Researcher: The target's only tryptophan sits in the binding site, on a helical surface of hydrophobic and acidic side chains bordered by loops. The target is a Rhodoblastus response regulator, possibly one domain of it, and the binder is a 65-residue minibinder.

Target: MARRLLVVDDDPILAFLVAEWLMEIGCEVVGPARSVSAALELVEREGEALDGALLDVALDGEDSYPIADALALYGIPYAFVTGHGIGALAPGYRDAPALTKPFQFEDLQRTIDGLIALRGREKAE

Starting binder: NDTIEELIEKIFKRADFIFKFIKLVLEAYEAGEASEMDLIDFRNFVEHSLKTIDELIDELIEKLQ

Modelled complex:
Amino acid sequence: MARRLLVVDDDPILAFLVAEWLMEIGCEVVGPARSVSAALELVEREGEALDGALLDVALDGEDSYPIADALALYGIPYAFVTGHGIGALAPGYRDAPALTKPFQFEDLQRTIDGLIALRGREKAE
Amino acid sequence: NDTIEELIEKIFKRADFIFKFIKLVLEAYEAGEASEMDLIDFRNFVEHSLKTIDELIDELIEKLQ
Repeated sequence: MARRLLVVDDDPILAFLVAEWLMEIGCEVVGPARSVSAALELVEREGEALDGALLDVALDGEDSYPIADALALYGIPYAFVTGHGIGALAPGYRDAPALTKPFQFEDLQRTIDGLIALRGREKAE
Repeated sequence: NDTIEELIEKIFKRADFIFKFIKLVLEAYEAGEASEMDLIDFRNFVEHSLKTIDELIDELIEKLQ
């Protein structure tokens, strides 16, 4: 079955690009969600059915950290998508993988391969 | 292993995505919502799409021989 990837980004240009490239990689896209509240609803509804997530750091003036926290409760790996300041991430989130804008297809594919590998290890317990 | 028809469909689908993305970018630009990073991402998307189409065309030509 195709891997299910949550996408959270309020930029319609980036959301389109990421969704298309994820489908090219062979993933199923959940979302895109454009707000923290919409994303949290999807995380609660999907739960462990999610295989990973890509989180824009800022969503229309809100931080995406609550979404990261919710994903961590389900053991779902995630990566941040950021335009600047890997150091601008709060200290508790700096260990998460980050995809820096702008990026190439190969950068996205490498990030997704890493998330899928992490998910596989967690499921093996 | 794709058929000739499946390869042609994939080529058209990739081209259609380029047109859809151009329209999306132009609409965002007109609304003042397209950032410089969005334009770079747009260029990267188009470059990848054209490479994929080129590879599909090579595969199609091999099947026609």

Modeller: Every structure and outcome here is computed, and none is measured. In each contact, the substituted residue is the binder's and its partners are the target's.

Researcher: The first step is D38I. Binder Asp38, on helix 2, rests against target Ile13, near the like-charged Asp11. Is it an upgrade?

Modeller: No, more of a predicted sidegrade, so the start remains the working design. Ile38 still touches Ile13, and removing the charge brings no clear benefit.

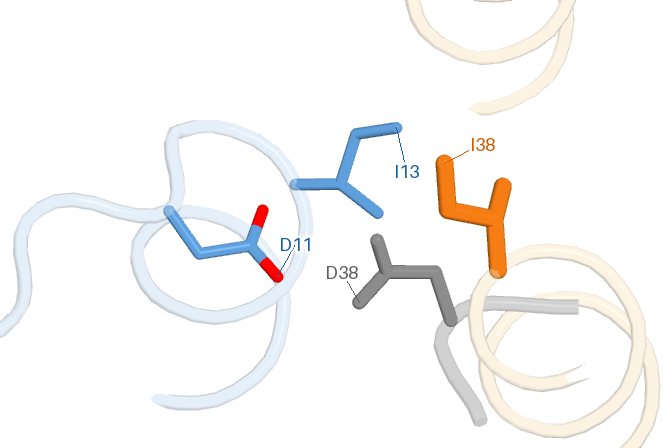
D38I beside target Asp11 and Ile13, with the old side chain gray, the new one orange and target residues blue. Each close-up shows one of several predicted models, with close polar atoms joined by dashes; the text counts only contacts that most of the models share.

Researcher: On helix 1, binder Phe21 contacts Ile13, Phe16 and Leu17. Does F21L disrupt association with the target?

Modeller: No, association is predicted to be promoted, and F21L enters the working design. Leu21 keeps Ile13 and Phe16 but gives up Leu17. A smaller hydrophobic side chain may fit this patch more comfortably.

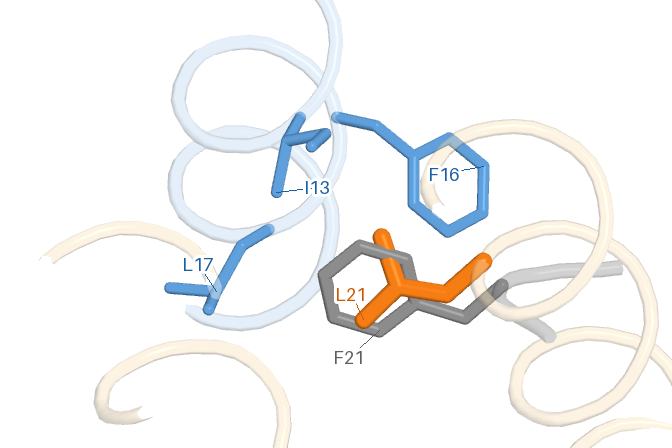
F21L with target Ile13, Phe16 and Leu17.

Researcher: Binder Asp41, on helix 2, touches Leu14 and Pro102 and hydrogen-bonds to the Phe103 backbone. Sort D41Q: stronger binder, weaker binder or no change.

Modeller: No change is predicted, so Asp41 stays. Gln41 keeps those contacts and adds packing against Leu17 and Phe103, but losses along binder helix 1 may offset that.

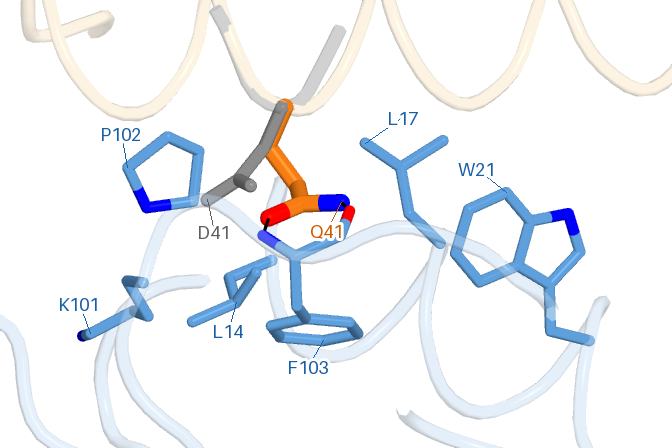
D41Q with target Leu14, Leu17, Pro102 and Phe103.

Researcher: Back to binder Asp38, beside Ile13 and Asp11. Is D38Y an upgrade?

Modeller: No, a large predicted downgrade, and it is dropped. The binder cannot be placed reliably, so there are no contacts to read. Perhaps the ring is too bulky here.

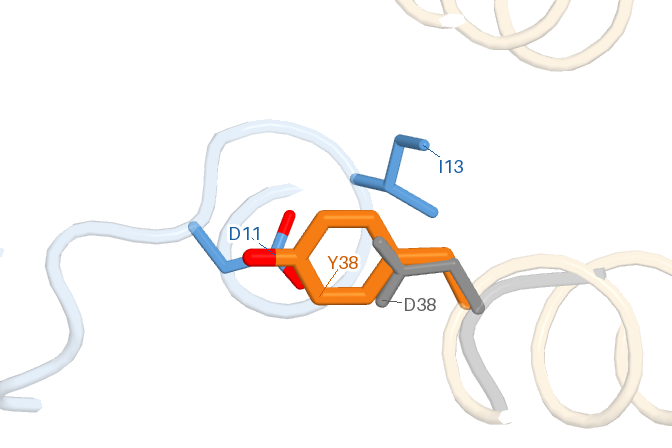
D38Y laid onto the earlier pose, with target Asp11 and Ile13.

Researcher: Binder Asn44, on helix 2, hydrogen-bonds to the Phe103 backbone and to Gln104, which it also lies against. Does N44M disrupt association?

Modeller: Yes, modelled association is severely disrupted, so Asn44 stays. Met44 touches Pro102, Phe103 and Gln104 but makes neither hydrogen bond. Packing probably cannot replace polar pairing with this loop.

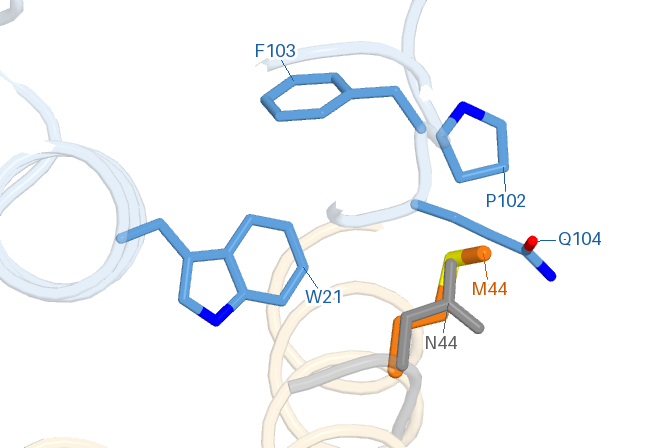
N44M with target Pro102, Phe103 and Gln104.

Researcher: A turn further along, binder His48 meets Trp21, Glu24 and Phe105, with a hydrogen bond to Glu24. Is H48K stronger, weaker or unchanged?

Modeller: A much weaker binder by prediction, and it is discarded. No dependable pose emerges. Lysine could complement the glutamate's charge, but likely cannot replace a flat ring among aromatic neighbours.

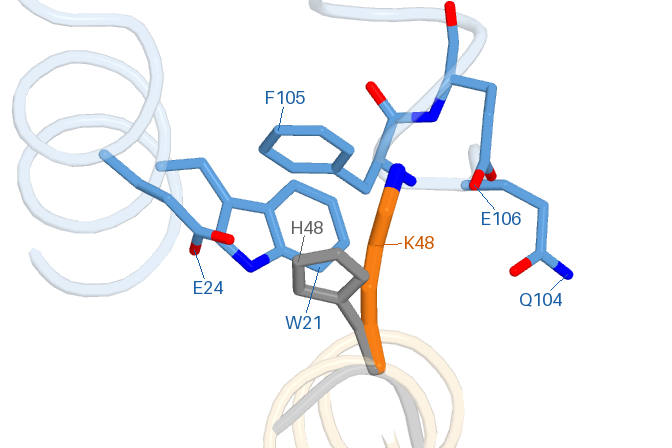
H48K laid onto the earlier pose, with target Trp21, Glu24 and Phe105.

Researcher: R14P comes with I40L. Binder Arg14, on helix 1, forms a salt bridge with Glu24, while binder Ile40, on helix 2, touches Pro102. Is the pair an upgrade?

Modeller: No, a steep computed downgrade, and neither is kept. The binder sits differently, with Pro14 grazing Gln104 and Leu40 lacking a consistent partner. Proline removes the charge and may distort the helix, though the two substitutions' effects cannot be separated.

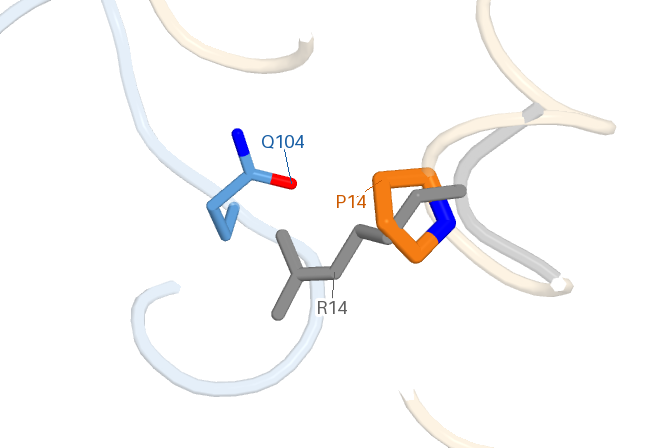
R14P near target Gln104, with the old binder laid onto the new pose.

Researcher: Binder Phe17, on helix 1, lies against Phe16 and Glu20. Does F17A disrupt association?

Modeller: No, predicted association is greatly promoted, and F17A joins the working design. Ala17 reaches both partners with just a methyl group. The contacts don't explain the gain, though the ring may have crowded the interface.

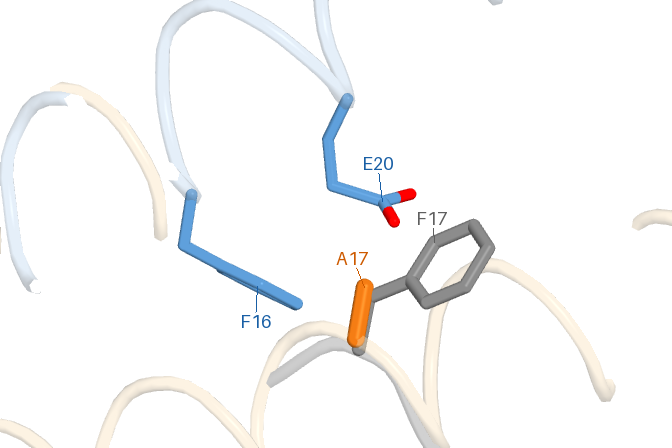
F17A with target Phe16 and Glu20.

Researcher: Take R14H with F45W. Binder Arg14 pairs with Glu24, and binder Phe45, on helix 2, contacts Leu17, Glu20 and Trp21. Stronger, weaker or no change?

Modeller: Far weaker in the prediction, so both are dropped. No trustworthy placement results. Histidine may lose the salt bridge, or tryptophan may overfill the site, and either could be responsible.

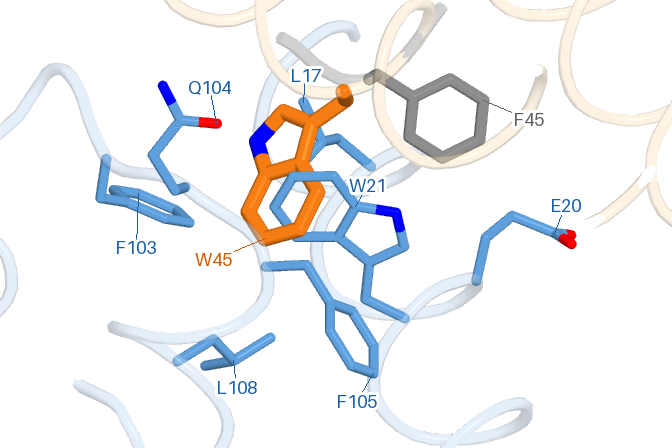
F45W laid onto the earlier pose, with target Leu17, Glu20 and Trp21.

Researcher: D38K reverses the binder's charge beside target Asp11 and Ile13. Is it an upgrade?

Modeller: No, a computed sidegrade, and Asp38 remains. Lys38 touches both and forms a salt bridge with Asp11. Since isoleucine also ties, charge here seems to matter little, perhaps because water screens it.

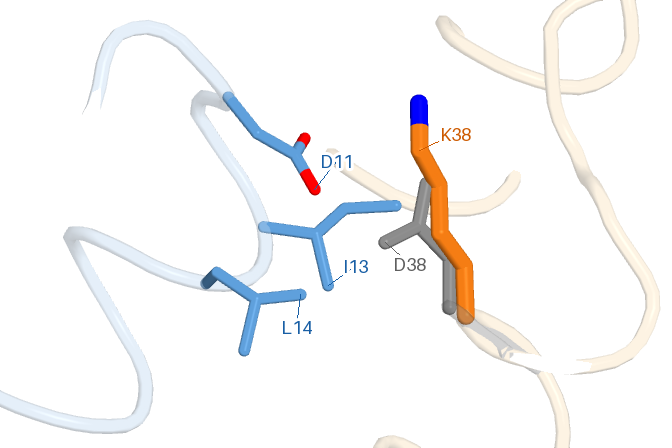
D38K with target Asp11, Ile13 and Leu14.

Researcher: Now D41Q with T52K, both on helix 2. Binder Asp41 contacts Leu14, Pro102 and the Phe103 backbone, while binder Thr52 only brushes Glu24. Does the pair disrupt association?

Modeller: No, modelled association is promoted, and both are carried forward. Gln41 keeps the backbone hydrogen bond and adds packing against Leu17 and Phe103. Lys52 hardly reaches Glu24, though its charge may suit that acidic region. D41Q alone ties on an earlier design and T52K never appears alone, so neither gets sole credit.

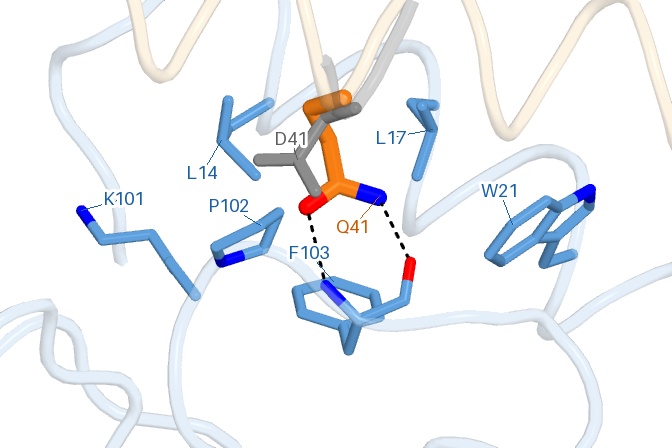
D41Q among target Leu14, Leu17, Pro102 and Phe103.

Researcher: R14K with F45I alters the binder's bridge to Glu24 and its ring against Leu17, Glu20 and Trp21. Which bin: stronger, weaker or no change?

Modeller: Much weaker predicted binding, so neither stays. Lys14 still bridges to Glu24, while Ile45 keeps Leu17 and Trp21 but loses Glu20. The missing ring is a plausible cause, but this step doesn't isolate it.

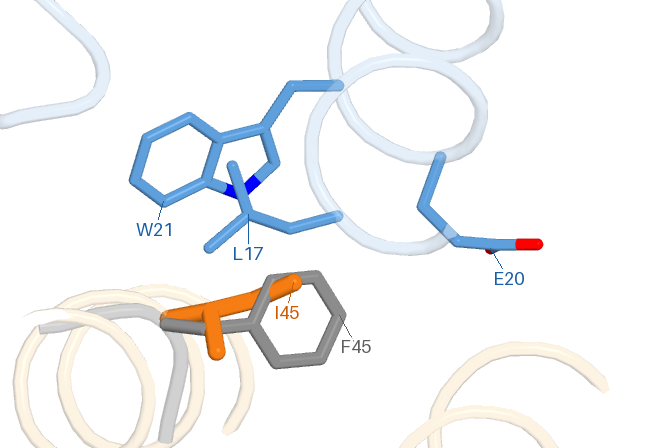
F45I with target Leu17, Glu20 and Trp21.

Researcher: Binder Lys13, on helix 1, has no regular target partner. Is K13L an upgrade?

Modeller: No, a predicted sidegrade, and it is left out. Leu13 makes no lasting contact either, which probably explains the tie.

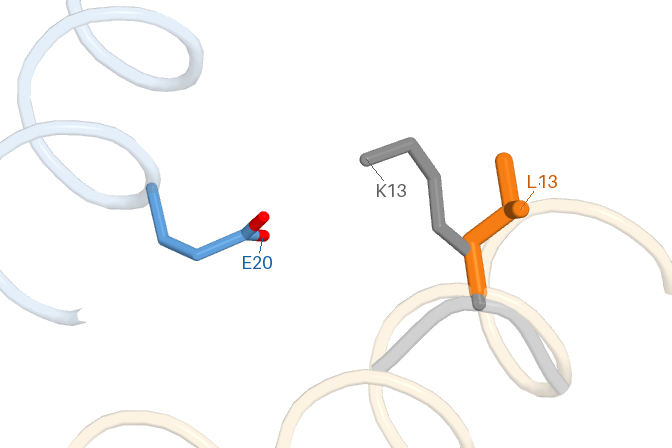
K13L with target Glu20.

Researcher: Binder Ile40 leans on Pro102. Does I40M disrupt association?

Modeller: No, computed association is essentially unaffected, and Ile40 stays. Met40 touches the same proline, suggesting that either hydrophobic side chain serves.

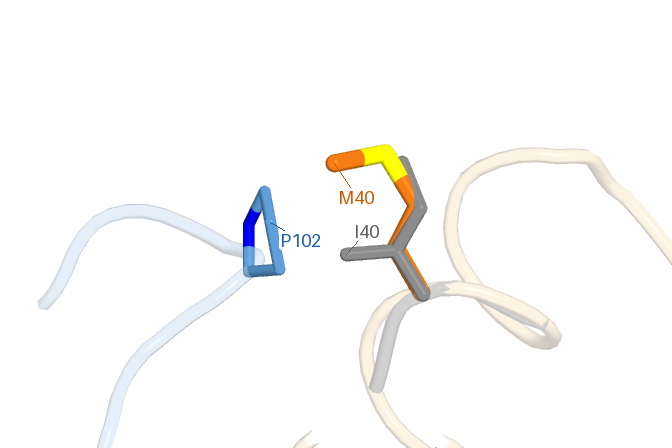
I40M with target Pro102.

Researcher: Binder Leu24, on helix 1, contacts Pro12 and Phe16. Is L24I stronger, weaker or unchanged?

Modeller: About unchanged by prediction, so Leu24 remains. Ile24 adds target Ile13 while binder Ala17 loses target Phe16, possibly an even trade.

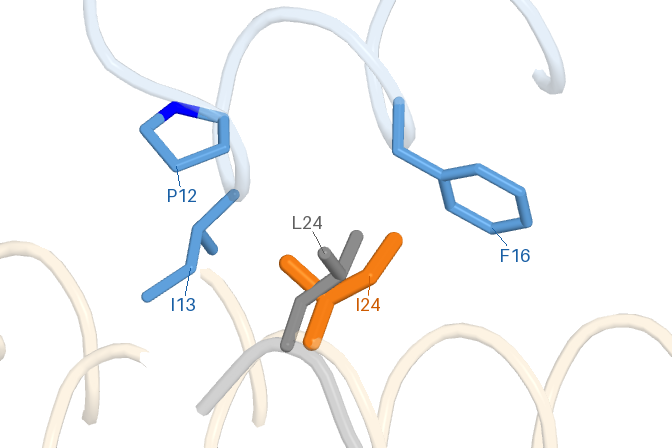
L24I with target Pro12, Ile13 and Phe16.

Researcher: Binder Ala28, further along helix 1, just grazes Ile13. Is A28S an upgrade?

Modeller: No, a modelled sidegrade, and it is not adopted. Ser28 only skims Pro12 and Ile13, probably too lightly to matter.

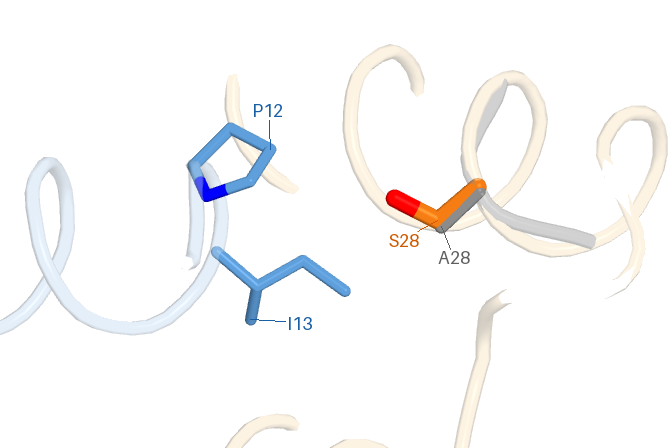
A28S with target Pro12 and Ile13.

Researcher: Which design comes out best overall?

Modeller: The one carrying F17A, F21L, D41Q and T52K. It is predicted to bind far better than the start, with a confidently modelled interface.

Final binder: NDTIEELIEKIFKRADAIFKLIKLVLEAYEAGEASEMDLIQFRNFVEHSLKKIDELIDELIEKLQ

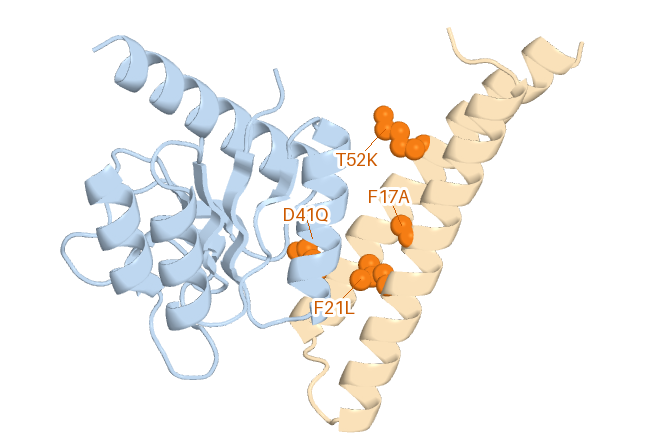
The final complex, with the target pale blue, the binder pale orange and side chains that differ from the start as orange spheres.

Researcher: What does this target want from a binder?

Modeller: On binder helix 1, the predictions favor modest hydrophobic side chains over phenylalanine: Ala17 against target Phe16 and Glu20, and Leu21 against target Ile13 and Phe16. Binder Leu24 and Val25 extend that patch.

On helix 2, they favor hydrogen bonds from binder Gln41 and Asn44 to the target's Phe103 backbone, and binder His48 among target Trp21, Glu24 and Phe105. They also support keeping binder Arg14 for its salt bridge, Phe45 against target Trp21, and Lys52 together with Gln41, though that evidence comes from paired substitutions.

They argue against methionine at binder position 44, lysine at 48, tyrosine at 38 and probably proline within helix 1. Little is expected from changing the charge at binder positions 13 or 38, or from mild swaps at 24, 28 and 40. An added contact alone does not promise stronger predicted binding.